Designing a minibinder for a response regulator receiver domain

How can a small helical protein cover exposed proline, isoleucine and leucine side chains while accommodating the charged groups beside them? That is the problem posed by this site on a response regulator receiver domain-containing protein from the Rhizobium/Agrobacterium group.

Target sequence: MRILIVEDEPIIALELERIVREEGHQVVGLAATLEQALAHAHRTDAALVDVGLADGASGAVLARRLIDRFQIKVIFITGAPGAIGSGLEGSLDVIAKPFTDDAVRRSLARAVVVP

Starting binder, 78 residues: MESIRDLFDRAMELMAEARRSDDPEKRAFGERQRRQAERAGFTRESVMRFARRNGDDGASIRFALRQLIDSLERILRQ

Folding the sequences together gives this model.
């Protein structure tokens, strides 16, 4: 799959990129802001999205746009309970930070099998 | 363009400076970055190896290292 990583903490973004590539997926880019993420949307199959983006935008707002406009599969990564907002429909999975390689790997495997 | 080694070394120097600061907020930020790096196995060797494997001419790694440097410089300037 073509994977977008949306994470404003650069070390975590690189950790996620390593795991994604080790699972045989393509990384289309790293994005730290909403605008950077949207620039990749047209060539993205699934996205790992941190809920707490530093640009003031909610990861949930971004995920809604990715799902609704681009039919991108979204997996949330969050260290902040409640930051997702209640009732966000259509996201595939939620991974708590700190995460393990196995948690990310399992979520990527779900994304592969979902139409 | 600035080499990935030079970017990594600059990021680590800034992180160490933040961790030595008189300001507890700067120290906390630097320590958070250090702990993330330790958890991720983020070393000069691993970053260089990863850059060689990516096949994107190191673009993603340069992007991430520049963002880390910018964040550290910003907090140290305060």
């Amino acid at each position: 799959m073509r994977i977008l990583i949306v994470e404003d903490e650069p070390i975590i973004a690189l950790e996620l990129e390593r795991i994604v590539r080790e699972e045989g997926h393509q990384v289309v880019g790293l994005a730290a802001t909403l605008e950077q993420a949207l620039a990749h949307a047209h060539r993205t199959d699934a996205a790992l999205v941190d809920v707490g983006l530093a640009d003031g935008a909610s990861g949930a707002v971004l995920a809604r746009r990715l799902i609704d406009r681009f039919q991108i599969k979204v997996i949330f990564i969050t260290g902040a309970p409640g930051a997702i907002g209640s009732g966000l429909e259509g996201s595939l999975d939620v991974i708590a930070k700190p995460f393990t390689d196995d948690a990310v790997r399992r979520s990527l495997a779900r994304a592969v099998v979902v139409p | 363009m600035e080499s990935i080694r030079d970017l990594f070394d600059r990021a680590m120097e800034l992180m160490a400076e933040a961790r030595r600061s008189d300001d507890p907020e700067k120290r906390a930020f630097g320590e958070r970055q250090r702990r993330q790096a330790e958890r991720a196995g983020f070393t000069r060797e691993s970053v260089m190896r990863f850059a060689r494997r990516n096949g994107d001419d190191g673009a993603s790694i340069r992007f991430a290292l520049r963002q880390l440097i910018d964040s550290l410089e910003r907090i140290l300037r305060q």

All structures, and the effect of every substitution, are computed rather than measured. Each mutant is built on and compared with the reference, meaning the best design so far.

Problem 1. Is R39L+F42Y+F50W predicted to harm or help the complex?

Solution. It is predicted to harm it greatly, so the starting design stays. In the reference, binder Arg39 rests on target Pro98, loop residue Phe42 on target Ile11 and Leu14, and Phe50 on target Glu17, Arg18 and Arg21. The mutant cannot be placed reliably, and no single substitution can be blamed.

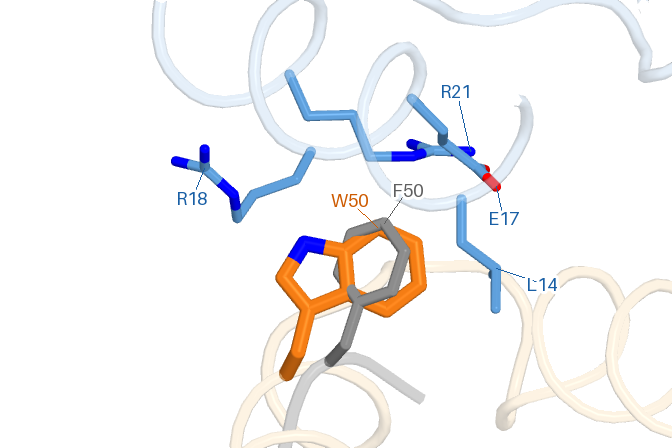
F50W near target Leu14, Glu17, Arg18 and Arg21, with the old side chain gray, the new one orange and target residues blue. Dashes in these pictures mark polar contacts in a single prediction; a bond that most other predictions lack is treated as absent in the text.

Problem 2. Is there any predicted binding penalty from R53D?

Solution. None, and no bonus either. Neither side chain at this helix 3 position keeps contact with the target, which probably explains why charge reversal is tolerated. The reference stands.

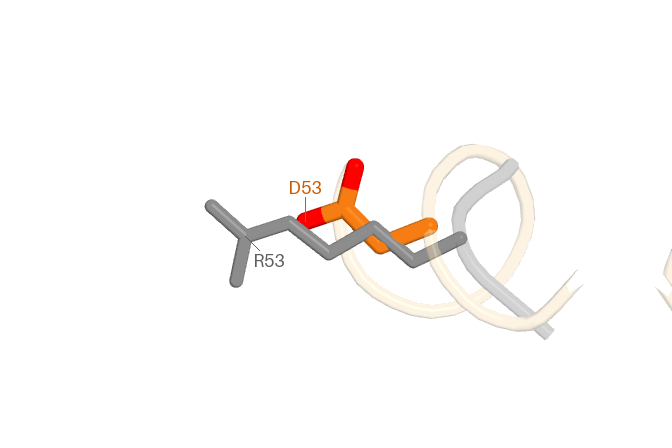
R53D, with no target residue close enough to draw.

Problem 3. Might Q36V+A40K be expected to bind more poorly?

Solution. Yes, much poorer binding is expected, and both are dropped. On binder helix 2, Gln36 hydrogen-bonds to target Glu9 and lies against Ile11 and Ile12, while binder Ala40 meets target Glu15. Valine cannot make that bond and lysine may be too bulky, but there is no trustworthy mutant complex in which to check either idea.

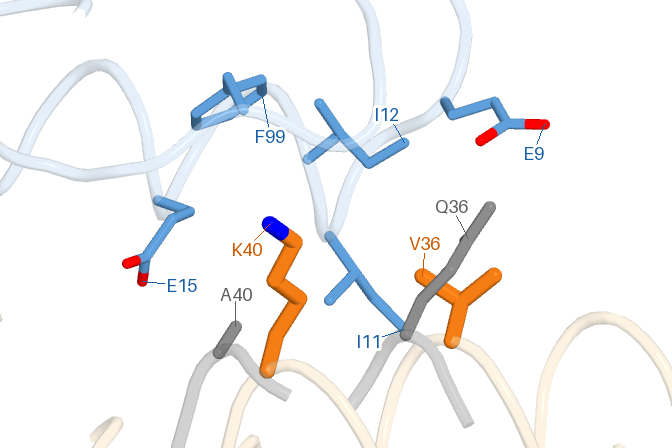
Q36V+A40K near target Glu9, Ile11, Ile12, Glu15 and Phe99.

Problem 4. Up, down or flat: how does N54A affect predicted binding?

Solution. Flat, so it is not adopted. Binder Asn54 hydrogen-bonds to target Glu17 and Arg21, whereas alanine only grazes Arg21. Binder Ala64 also loses target Pro10. The bonds appear dispensable, perhaps because water can replace them.

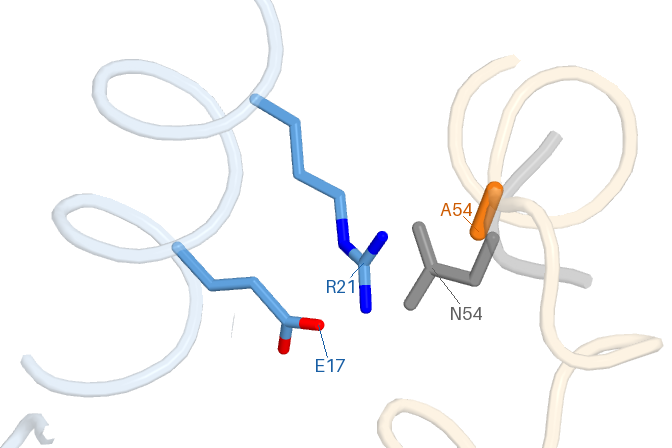
N54A near target Glu17 and Arg21.

Problem 5. Were the binder to carry F42L+F63Q+L68M, how would it fare?

Solution. Likely far worse than the reference, which stays. Three hydrophobic contacts are altered together: binder Phe42 with target Ile11 and Leu14, Phe63 with target Leu30, and Leu68 with target Pro10 and Ile11. Poorer coverage of this patch is plausible, although the mutant's placement is too uncertain to tell.

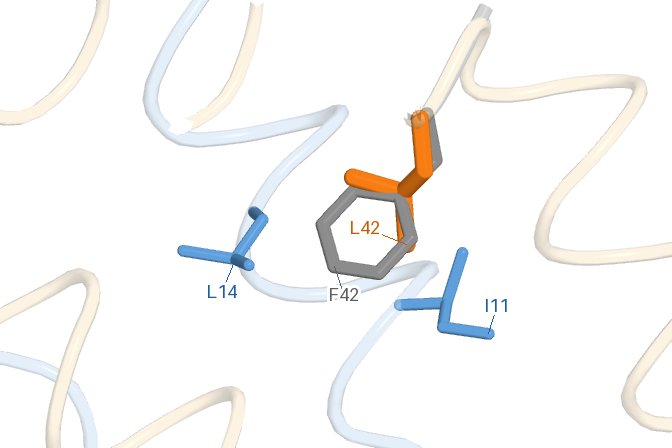
F42L, laid onto the earlier design's pose, near target Ile11 and Leu14.

Problem 6. Is R39Y+A40G+S60H harmful or helpful to the modelled complex?

Solution. Very harmful, and it is discarded. Binder Tyr39 trades packing on target Pro98 for a hydrogen bond to the Phe99 backbone. Binder His60 keeps serine's bond to target Glu17 and contact with Leu30, and also reaches Val27 and Gly29. Binder Gly40 scarcely meets target Glu15, and Ala64 loses target Pro10. The contacts do not explain so large a fall, though glycine may loosen the helix or histidine may crowd the interface.

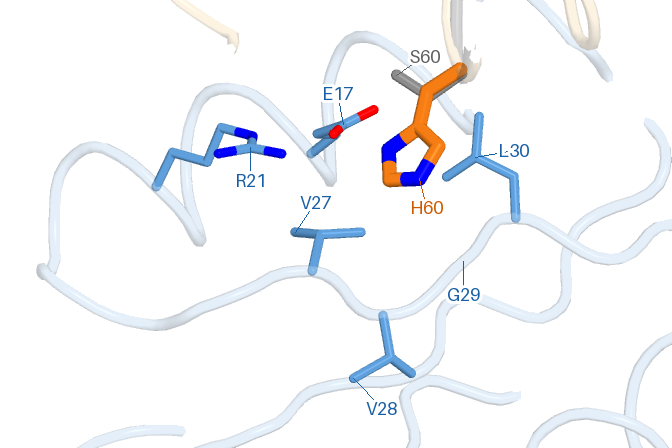
S60H near target Glu17, Val27, Gly29 and Leu30.

Problem 7. Does Q67L carry any predicted binding penalty?

Solution. None; it brings a bonus, and Q67L joins the reference. On binder helix 4, glutamine touches only target Pro10, while leucine also lies against Asp8 and Ala32. A branched nonpolar side chain probably buries the surface around the proline more effectively.

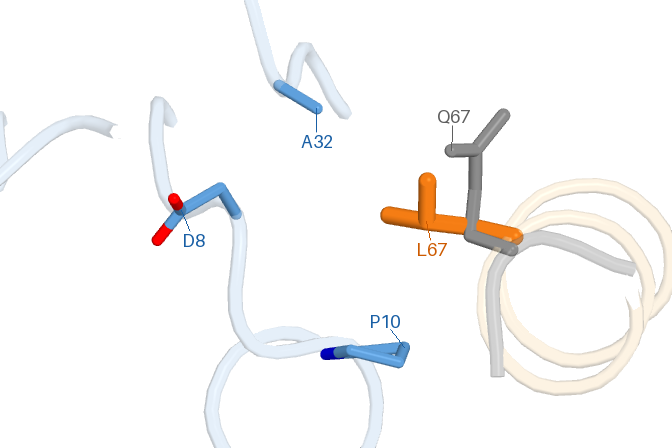
Q67L near target Asp8, Pro10 and Ala32.

Problem 8. Should N54Y+A64F be expected to weaken binding?

Solution. Yes, far weaker binding is expected, so neither is kept. Binder Tyr54 rests on target Arg21 without asparagine's hydrogen bonds. Binder Ala64 sits on target Pro10 and Leu14, whereas phenylalanine meets Ala13, Leu14 and Leu30. Binder Ser60, Phe63 and Leu67 all lose contacts, suggesting that the ring displaces helix 4, though it is not tested alone. A new salt bridge from binder Arg53 to target Glu22 does not compensate.

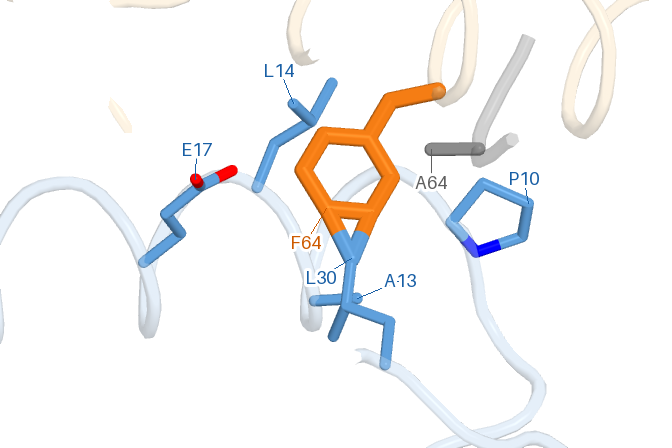
A64F near target Pro10, Ala13, Leu14 and Leu30.

Problem 9. Does predicted binding go up, go down or stay flat with L68I?

Solution. Down, sharply, so binder Leu68 stays. Both isomers touch target Pro10 and Ile11, leaving the result unexplained by contacts. Isoleucine branches closer to the backbone and may fit this helical position poorly.

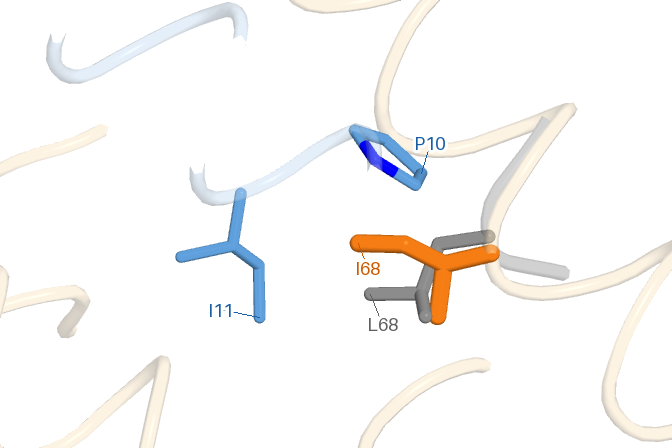
L68I near target Pro10 and Ile11.

Problem 10. How would a binder carrying F50H compare with the reference?

Solution. Likely on par, and the reference is unchanged. Histidine keeps target Glu17 and Arg18, exchanges Arg21 for Leu14, and hydrogen-bonds to Glu17. The bond may offset the loss of the larger, more hydrophobic ring.

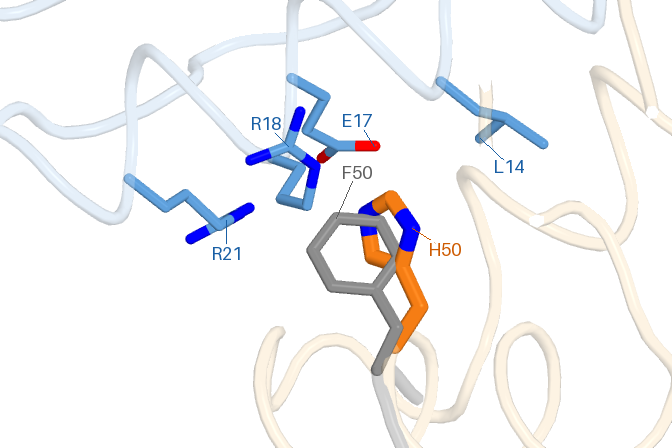
F50H near target Leu14, Glu17, Arg18 and Arg21.

Problem 11. With binder Leu67 in place, is R53D predicted to harm or help?

Solution. Neither; it is roughly neutral and is set aside. Binder position 53 again has no lasting partner on the target.

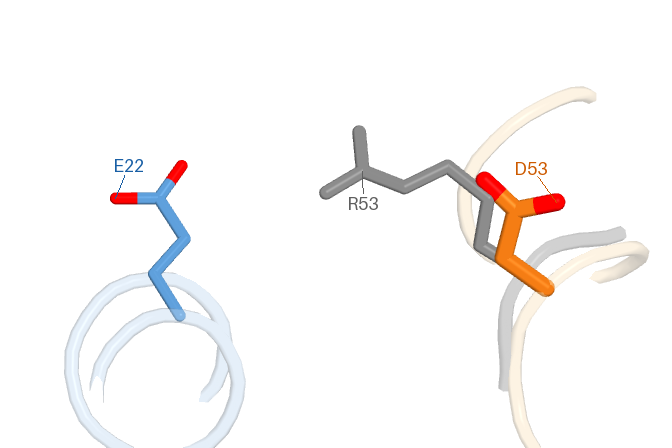
R53D near target Glu22.

Problem 12. Is any binding penalty expected from R53D+N54A+S71Q?

Solution. None; a gain is predicted, and all three enter the reference. Binder Ser71 has no steady contact, but the longer glutamine hydrogen-bonds to the target Asp8 backbone and leans on Pro10. Binder Asp53 stays unengaged, Ala54 touches target Arg21 without asparagine's bonds, and Ala64 loses target Pro10. Since R53D and N54A are each neutral in earlier mutants, S71Q is the likeliest contributor, although it is never tested alone.

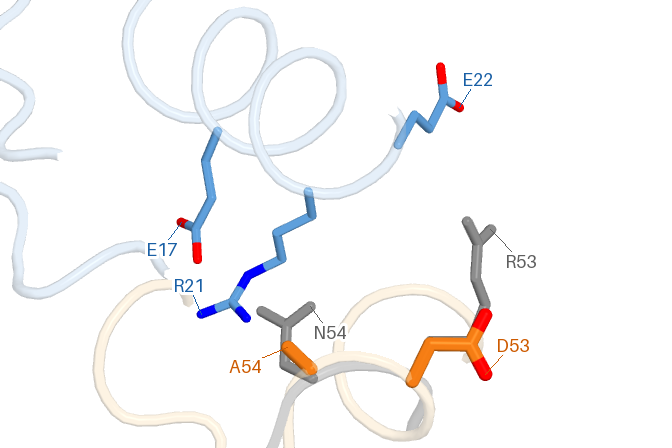
R53D+N54A near target Glu17, Arg21 and Glu22.

Problem 13. Might the Q36N mutant be expected to bind less well?

Solution. No; predicted binding is similar, and binder Gln36 stays. The shorter amide still bonds to target Glu9 and covers Ile11 and Ile12. Other shifts may cancel: binder Ala64 regains target Pro10, while Arg39 loses a salt bridge to target Glu15 and Leu67 loses target Asp8.

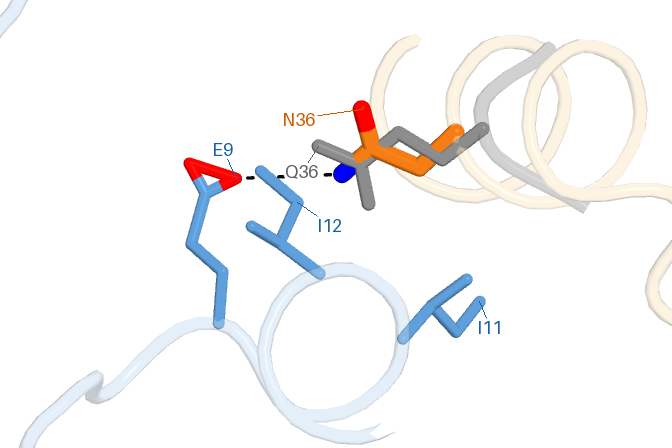
Q36N near target Glu9, Ile11 and Ile12.

Problem 14. Up, down or flat: what does Q36L+F50Y do to computed binding?

Solution. Flat, and neither is retained. Binder Leu36 covers target Ile11 and Ile12 without bonding to Glu9, suggesting that this bond is not essential. Binder Tyr50 touches only target Arg18, and Leu67 loses target Asp8, at no evident net cost.

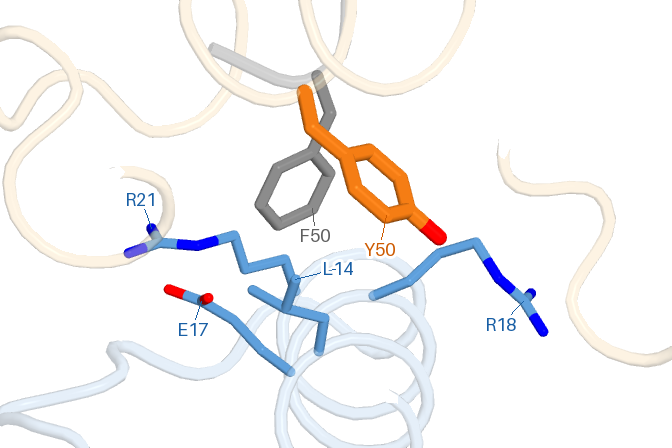
F50Y near target Leu14, Glu17, Arg18 and Arg21.

Problem 15. Were the binder to carry F50H+I61V, how would it fare?

Solution. Likely better than the reference, which it replaces. Binder His50 bonds to target Glu17 and reaches Leu14, while Val61 only brushes the target Leu14 that isoleucine covers. Binder Phe42 also leaves that leucine, and Ala64 regains target Pro10. F50H alone is neutral on an earlier reference, so the smaller valine may let the helices settle differently, but the credit belongs to the pair.

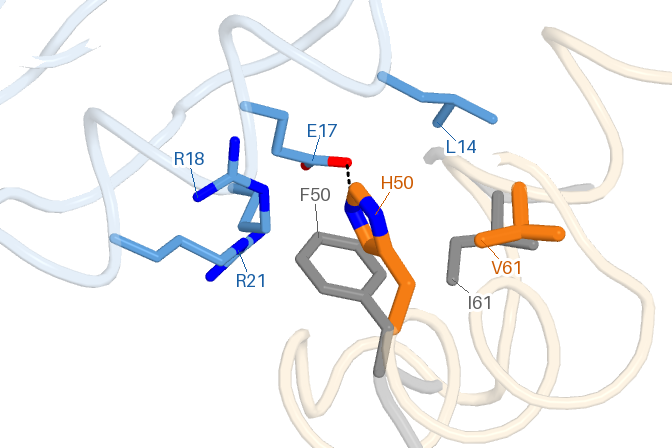
F50H+I61V near target Leu14, Glu17, Arg18 and Arg21.

Problem 16. Is Q36T+A37H+F42M harmful or helpful to the predicted complex?

Solution. Harmful, so the reference holds. Binder Thr36 keeps target Ile11 and Ile12 but loses the Glu9 bond. Binder His37, like alanine, hardly reaches target Ile11; Met42 adds target Leu14; and Leu67 loses target Asp8. Similar losses are tolerated in Problem 14, so contacts alone do not identify the cause.

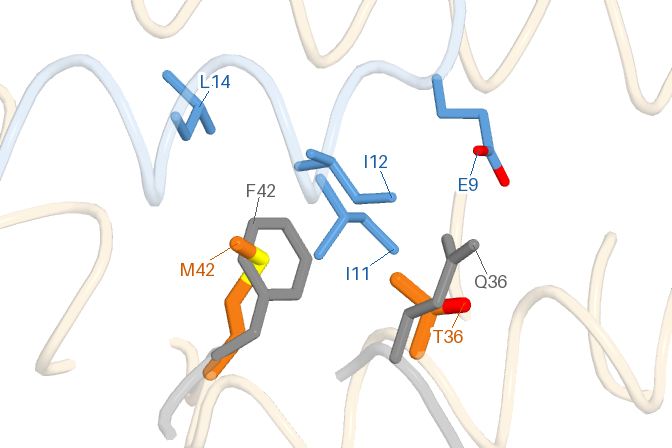
Q36T+F42M near target Glu9, Ile11, Ile12 and Leu14.

The best design carries F50H+R53D+N54A+I61V+Q67L+S71Q. Its interface is confidently modelled, and it is predicted to bind far better than the start.

Final sequence: MESIRDLFDRAMELMAEARRSDDPEKRAFGERQRRQAERAGFTRESVMRHARDAGDDGASVRFALRLLIDQLERILRQ

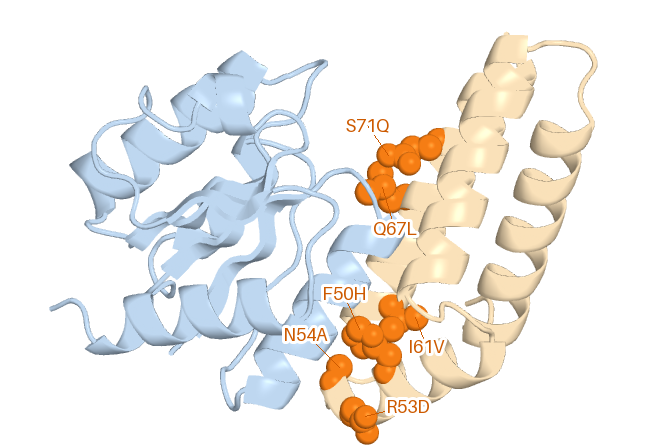
The final complex, with the target pale blue, the binder pale orange and side chains that differ from the start as orange spheres.

The predictions favor a nonpolar face on binder helix 4, formed by Phe63, Ala64, Leu67 and Leu68, over target Pro10, Ile11, Leu14, Leu30 and Ala32, with binder Phe42 also covering target Ile11. Around it, the favored design places polar partners: binder Arg32 and Gln36 at target Glu9, Arg39 at target Glu15, His50 and Ser60 at target Glu17, and Gln71 at the target Asp8 backbone. Binder position 50 accepts several rings, with histidine favored alongside Val61. Position 36 tolerates asparagine, or leucine alongside Tyr50, while 53 tolerates charge reversal and 54 needs no polar side chain.

In the binder, the predictions argue most directly against isoleucine at 68. From combined substitutions only, they also discourage bulk at 60 or 64, valine or threonine at 36, and replacing Arg39, Ala40, Phe42 or Phe63.